User: What surface does this binder cover on the Hpt domain-containing protein from Palleronia?

Target sequence: MTGESDLLNLETVALLQREFAPAVLAELVDLFAVEAAPILAQIDSGHDPSAADFHSLRGAALALGLTGVAAAAQSCEERIAAGRPAQMGRLRGLIDRSVAALCDRIGADQTRKSASVSSSVMSR

Starting binder: EEERRFFAIVIRIVLKVFEAFAEGGGDEKDYFEFLREVFKILALSSEDFSEEDIEHFFEFALDLFDFLRRLLRRRKRRRRRRRERRRR

Co-folded model of the target and the binder:
């Protein structure tokens, strides 16, 4: 069973939660999912995404602390660049679990912050 | 401890540079070069981090800036689509 530390860089996530309002961080996670969707659709259609697609996915994953996705995307990028088939069998599961794990942490953070005295201010 | 605090400083730098980019509308390459110059200065002045450590921080900064740039584009597309629907 893959642990949460295999999916997420918890130090990166904690720092992002400190610097971004939860709503903004949620938008970043949603953007990641939107950018991953066409890559996953190509895989489902039996087509390999380009090395550039995997490179972009890796960069977005690293920025959000999605360590497992970043490692898998890097492996796929390297294989495509070497003219070998990308080994994409676990990528959908990693993306789904990693996004879910990050969303759970953002939701828990919103609950904690909403329990504070000052909750009327909208995120800027 | 030292690394965590420095990571927070890096994120703050990226956010301020990105705000200037989003408001100023200039070429993103100029802002990438500005970030590069900032990190060169950090590498020269850092007593706690090697040059290799500073390069890792810079790579993270570029990845985060690029991701924020794509978020801005997505927000612009959504605003444009809403305006087009209203004209119908």
């Amino acid at each position: 069973m893959t642990g949460e530390s295999d999916l997420l860089n918890l130090e990166t996530v904690a720092l992002l939660q400190r610097e971004f309002a939860p709503a903004v961080l949620a938008e970043l996670v949603d953007l990641f999912a939107v950018e991953a969707a066409p890559i996953l659709a190509q895989i489902d259609s039996g087509h390999d995404p380009s090395a550039a697609d995997f490179h972009s996915l890796r960069g977005a994953a690293l920025a959000l602390g999605l360590t497992g996705v970043a490692a898998a995307a890097q492996s796929c990028e390297e294989r495509i660049a070497a003219g070998r088939p990308a080994q994409m069998g676990r990528l959908r599961g990693l993306i789904d679990r990693s996004v879910a794990a990050l969303c759970d942490r953002i939701g828990a953070d919103q609950t904690r912050k909403s329990a504070s005295v000052s909750s009327s201010v909208m995120s800027r | 401890e030292e690394e965590r605090r420095f990571f927070a400083i890096v994120i703050r730098i990226v956010l301020k540079v990105f705000e200037a980019f989003a408001e100023g509308g200039g070429d993103e390459k100029d802002y990438f070069e500005f970030l590069r110059e900032v990190f060169k200065i950090l590498a020269l002045s850092s007593e706690d981090f090697s040059e290799e450590d500073i390069e890792h921080f810079f790579e993270f900064a570029l990845d985060l800036f690029d991701f924020l740039r794509r978020l801005l584009r997505r927000r612009k597309r959504r605003r444009r689509r809403r305006r087009e629907r209203r004209r119908r």

Advisor: It covers a mostly helical face, using its first and third helices. The target offers a hydrophobic patch that includes Phe20, Leu28, Leu31, Phe32, Ala60 and Leu64, bordered by acidic Glu19, Glu27, Asp30 and Glu35. All structures and binding outcomes here are computed, not measured. Each candidate is compared with the parent sequence, meaning the best design so far.

User: What does Phe67→Val do to binding?

Advisor: It is predicted to weaken binding greatly, so the parent stays. The binder's Phe67 rests against target Leu28, Leu31, Phe32, Ala60 and Leu64, while the valine candidate has no reliable bound arrangement. This particular sequence probably depends on the ring's reach across that patch.

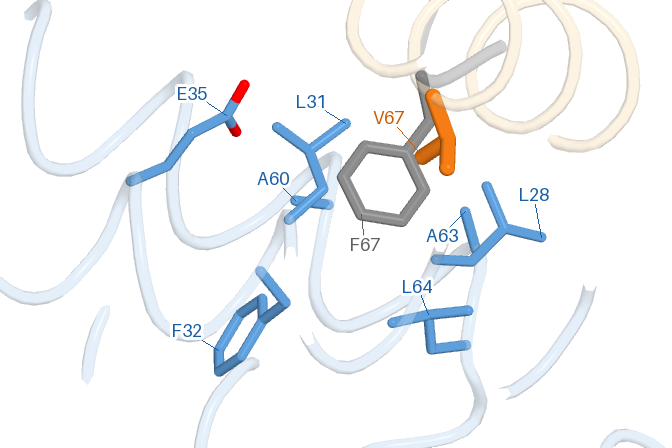
Phe67→Val laid onto the parent's pose near target Leu28, Leu31 and Phe32, with the old side chain gray, the new one orange and target residues blue. Only one of the repeated predictions is pictured each time, with dashes for its possible hydrogen bonds; only those that persist from model to model count as bonds in the text.

User: Would the Phe60→Tyr candidate bind less well than the parent?

Advisor: No, it is predicted to bind better, and it becomes the parent sequence. Phe60 touches target Ala63. Tyrosine keeps that contact, reaches Leu62 and hydrogen-bonds to Ala63's backbone, so the added hydroxyl plausibly anchors the ring. The binder's Arg75 also settles against target Glu27.

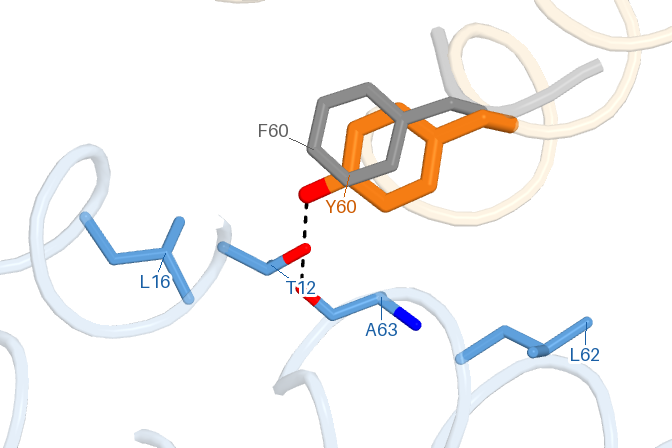
Phe60→Tyr beside target Leu62 and Ala63.

User: I'm worried Tyr60→Leu + Arg75→Tyr might wreck binding. Should I be?

Advisor: Yes, predicted binding is far worse, and the pair is dropped. Leucine cannot make Tyr60's hydrogen bond. Tyrosine lacks the charge for Arg75's salt bridge to target Glu27, and that arginine also hydrogen-bonds to the backbone of Met122 in the target's tail. No dependable pose emerges, and either mutation could be responsible.

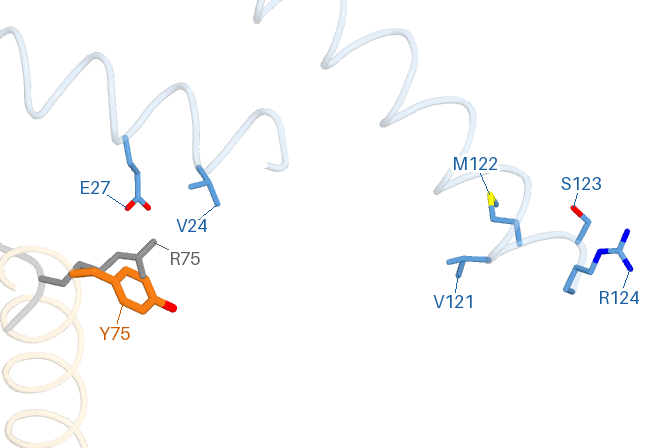
Arg75→Tyr with target Glu27 and Met122.

User: What happens with Glu19→Gln + Arg75→Gln?

Advisor: Modelled binding weakens sharply, so neither is kept. The binder's Glu19 touches target Val121, whereas Gln19 finds no lasting partner. Gln75 hydrogen-bonds to target Glu27 but gives up the salt bridge and the hold on Met122. Both mutations loosen contact with the tail, which may explain the drop.

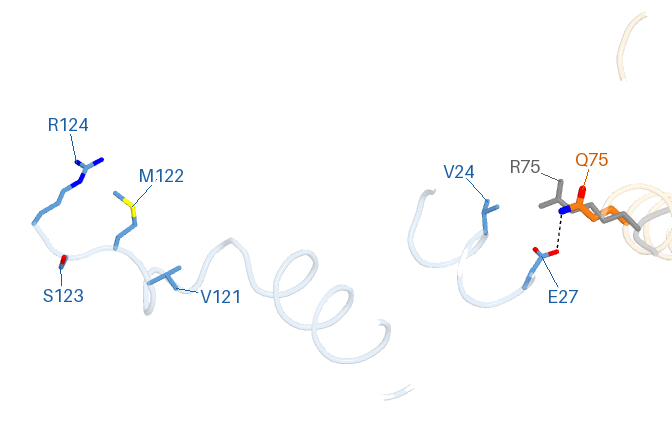
Arg75→Gln near target Glu27, Val121 and Met122.

User: Would Asp63→Tyr bind less well than the parent?

Advisor: No, about as well in the prediction, and the parent stands. Asp63 lies against target Gly59. Tyrosine keeps that, touches Leu62 and hydrogen-bonds to Arg58, while the binder's Tyr60 gains contact with target Thr12. There is apparently room for a ring, but extra contacts do not guarantee a gain.

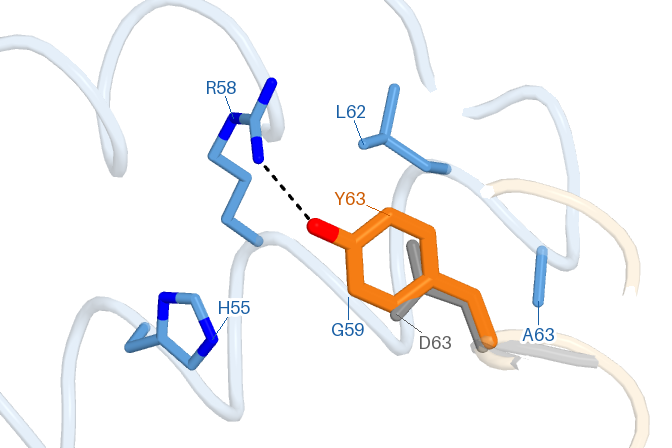
Asp63→Tyr alongside target Arg58, Gly59 and Leu62.

User: Should I worry about Arg12→Gln + Arg74→Asp?

Advisor: No, the pair seems to leave predicted binding alone, and it is not carried forward. Gln12 replaces a salt bridge to target Glu19 with a hydrogen bond. Asp74 loses the bridge to target Asp30 and touches Leu31 instead, and binder Arg75 sits less snugly on Glu27. The two lost bridges look dispensable here, perhaps because water competes for exposed charges.

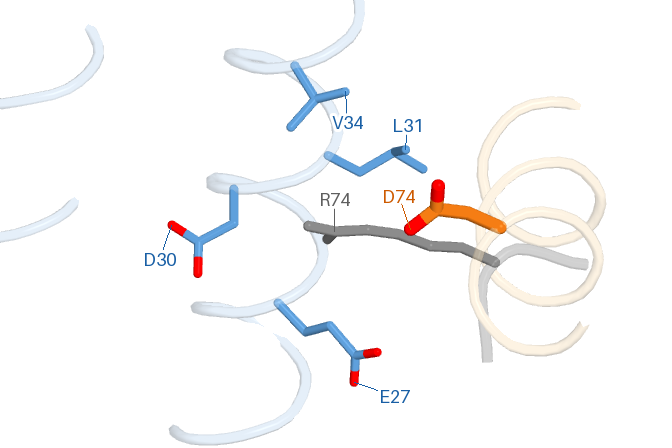
Arg74→Asp near target Asp30 and Leu31.

User: What does Phe7→Tyr + Glu19→Phe do?

Advisor: It causes a large predicted loss, so the parent stays. Phe7 sits against target Thr12 and Leu15, but Tyr7 only grazes Leu15. At binder position 19, phenylalanine leaves target Val121 and merely brushes Ser123 and Arg124. Neither new ring seems to seat well, though their effects cannot be separated.

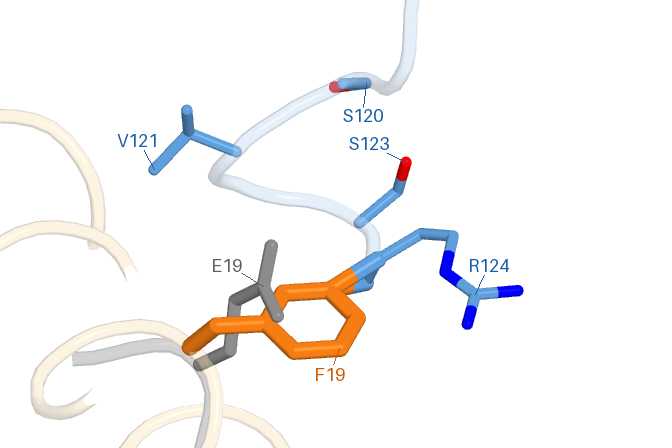
Glu19→Phe by target Val121, Ser123 and Arg124.

User: Would Arg70→Gln + Arg75→His bind less well than the parent?

Advisor: Yes, far less well by the prediction, and it is set aside. Arg70 forms a salt bridge with target Glu35, as Arg75 does with Glu27. Glutamine is neutral and histidine mostly so. Removing both charges may be why no convincing complex appears.

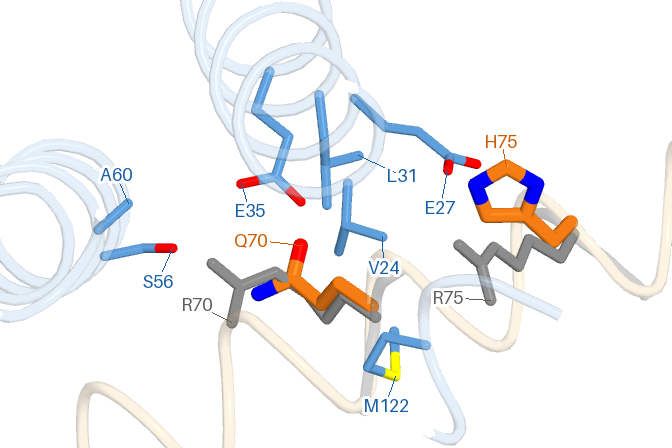
Arg70→Gln + Arg75→His laid onto the parent's pose near target Glu27, Glu35 and Met122.

User: Could Phe67→Lys + Leu68→Ala wreck binding?

Advisor: Yes, binding is predicted to worsen greatly, and the parent is unchanged. Phe67 covers the central hydrophobic patch, while Leu68 meets target Phe20, Leu28 and Met122. The candidate's placement is uncertain, but lysine would bring a charge onto a greasy surface and alanine would probably leave a gap.

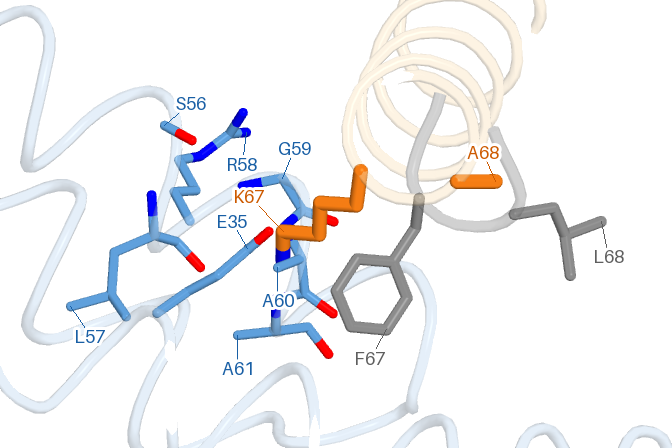
Phe67→Lys + Leu68→Ala laid onto the parent's pose near target Glu35, Gly59 and Ala60.

User: What does Arg75→Met do by itself?

Advisor: It weakens predicted binding severely and is dropped. Methionine is long but uncharged, and it keeps no consistent contact where arginine holds both Glu27 and Met122 of the target. This single mutation suggests that the current parent relies on Arg75, which could also contribute to the earlier losses involving it.

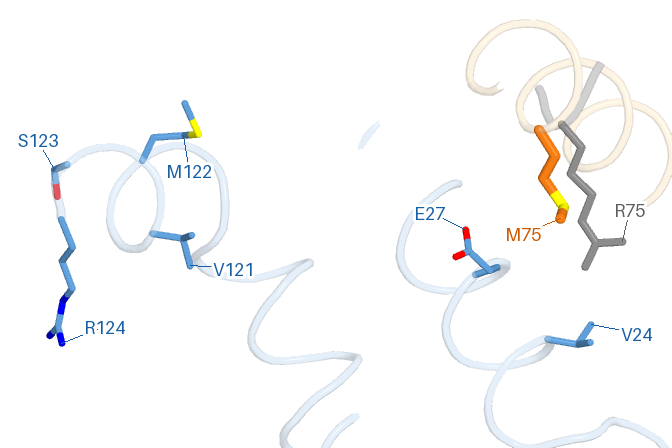
Arg75→Met with target Glu27 and Met122.

User: Would Arg4→Leu + Leu15→Arg bind less well than the parent?

Advisor: No, it is expected to bind better, and both mutations enter the parent sequence. Leu4 trades a salt bridge with target Glu11 for simple contact. Arg15 still lies against target Glu19 and Phe20, as leucine does, and adds a salt bridge to Glu19. Its long stem and charged tip plausibly suit that mixed surface, though neither mutation is tested alone. Binder Ile11 and Leu64 also gain target Leu16, and Tyr60 gains Thr12, while Arg75 loses its snug fit on Glu27 but keeps the bridge.

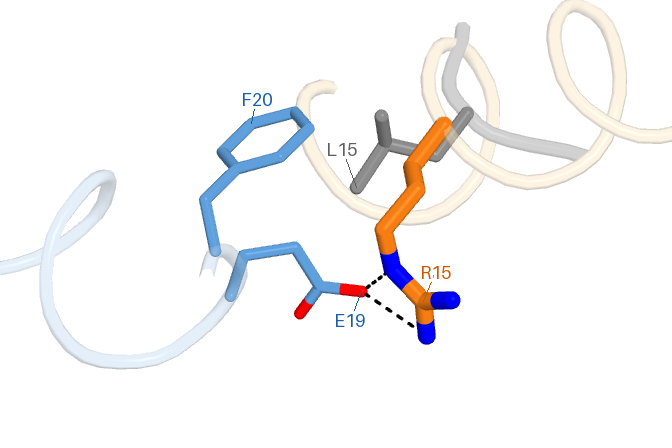
Leu15→Arg beside target Glu19 and Phe20.

User: I'm uneasy about Arg15→Lys + Arg78→Leu. Should I be?

Advisor: No, predicted binding is about the same, and the parent stays. Lys15 keeps contact with target Phe20 and hydrogen-bonds to the backbone of target Glu19 in place of the salt bridge. Arg78 only skims target Glu27 in this parent, so little seems lost when Leu78 makes no lasting contact.

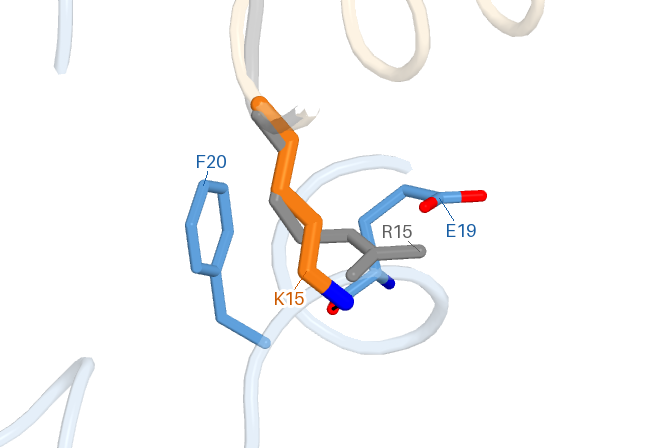
Arg15→Lys beside target Glu19 and Phe20.

User: How does Arg70→Glu + Leu71→Phe affect binding?

Advisor: Predicted binding falls steeply, so the pair is discarded. Glu70 would put a negative charge by target Glu35, arginine's salt-bridge partner, and Phe71 adds bulk where leucine meets target Glu27 and Leu28. Repulsion is a plausible cause, but there is no trustworthy pose to confirm it.

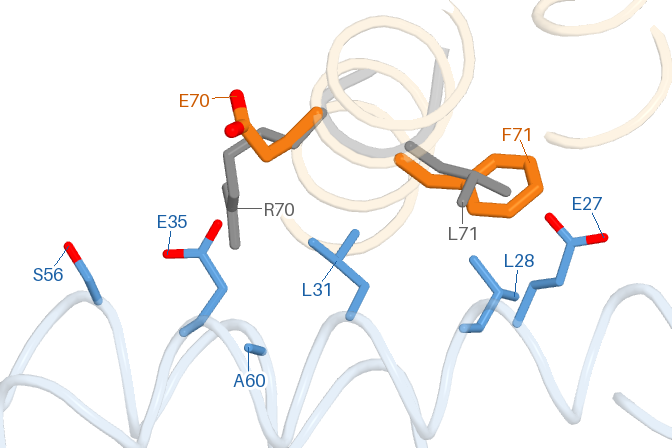
Arg70→Glu + Leu71→Phe laid onto the parent's pose near target Glu27, Leu28 and Glu35.

User: Would Leu71→Tyr bind less well than the parent?

Advisor: No, it should bind about as well, and the parent keeps leucine. Tyrosine retains target Glu27 and Leu28, reaches Val24 and hydrogen-bonds to Glu27, but the binder's Arg75 loses its salt bridge there. These changes may cancel out. Since a ring fits, Glu70 looks the likelier cause of the previous loss.

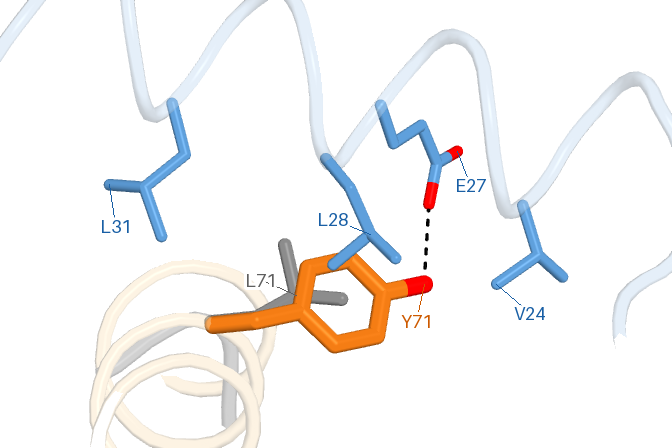
Leu71→Tyr among target Val24, Glu27 and Leu28.

User: Is Phe7→Lys + Arg75→Leu cause for worry?

Advisor: No, it is predicted to enhance binding, and it becomes the parent sequence. Lys7 keeps phenylalanine's contact with target Leu15 and hydrogen-bonds to Thr12. Leu75 hardly reaches target Glu27, but the binder's Arg78 takes over the salt bridge. That handover may explain why Arg75 can go now, as may its lack of a Met122 contact by this stage. Neither mutation can be credited alone.

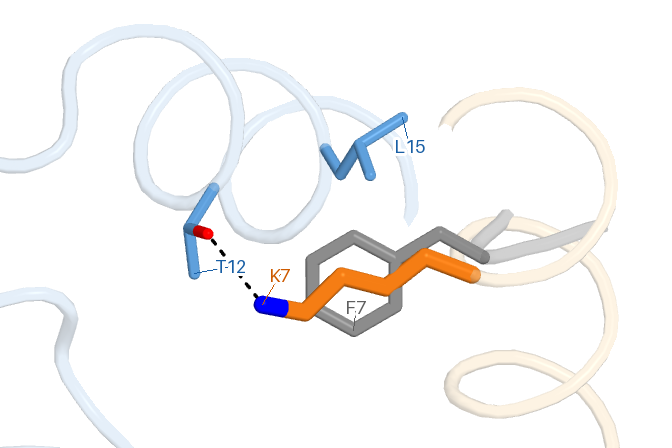
Phe7→Lys next to target Thr12 and Leu15.

User: What does Phe67→Val + Leu71→Tyr do to binding?

Advisor: Nothing notable; predicted binding holds steady, and the parent stays. Val67 retains only target Ala60 from phenylalanine's broad footprint. Tyr71 keeps target Glu27 and Leu28, gaining Val24 and losing Leu31. The contacts do not explain why valine is tolerated now, although the tyrosine or the mutations gathered since the start may compensate.

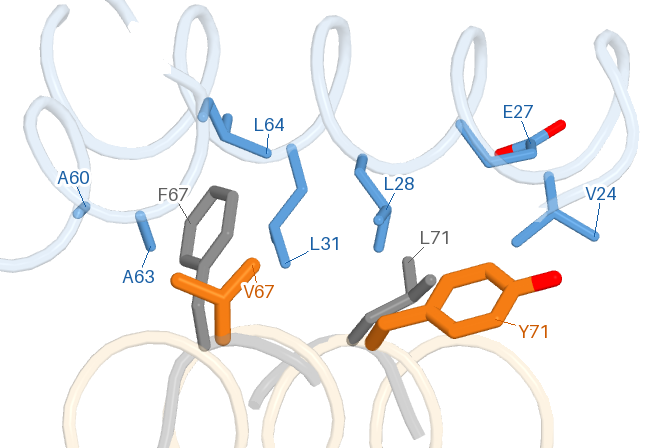
Phe67→Val + Leu71→Tyr near target Val24, Leu28, Leu31 and Ala60.

User: Which design comes out best, and what does this target want from a binder?

Advisor: The best carries Arg4→Leu + Phe7→Lys + Leu15→Arg + Phe60→Tyr + Arg75→Leu. Its predicted binding is far better than the starting design's, and its modelled interface is confident.

Final binder: EEELRFKAIVIRIVRKVFEAFAEGGGDEKDYFEFLREVFKILALSSEDFSEEDIEHFFEYALDLFDFLRRLLRRLKRRRRRRRERRRR

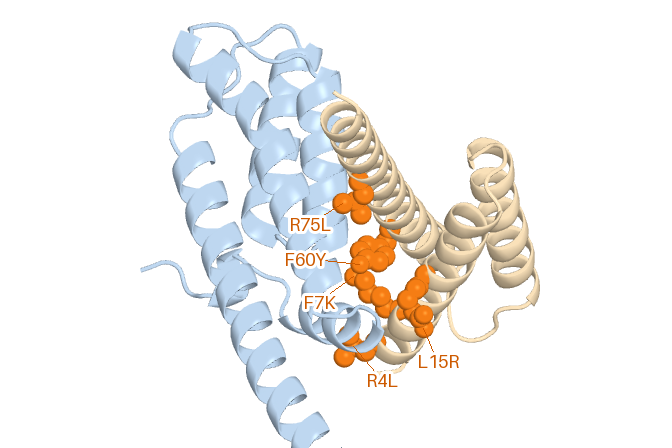
The whole final complex, with the target pale blue, the binder pale orange and side chains that differ from the start as orange spheres.

Advisor: The predictions favor a hydrophobic center, with binder Phe67, Leu68 and Leu71 covering the patch around target Leu28, and Ile11 and Leu64 meeting target Leu16. Position 71 also accepts tyrosine. Tyrosine at 60, bonded to the backbone of target Ala63, is the only gain traced to a single mutation.

Around that center, they favor long, positive side chains: binder Arg70 at target Glu35, Arg75 or Arg78 at Glu27, arginine or lysine at 15 by Glu19 and Phe20, and Lys7 by Thr12. Binder positions 12, 63 and 74 appear more forgiving.

The predictions argue against a charge at 67 combined with a small residue at 68, against an acid facing target Glu35, and against removing Arg75 with nothing else to hold Glu27. Replacing binder Glu19 also fares poorly, though it is only tried in pairs. Shrinking Phe67 is risky, since its cost depends on the rest of the sequence.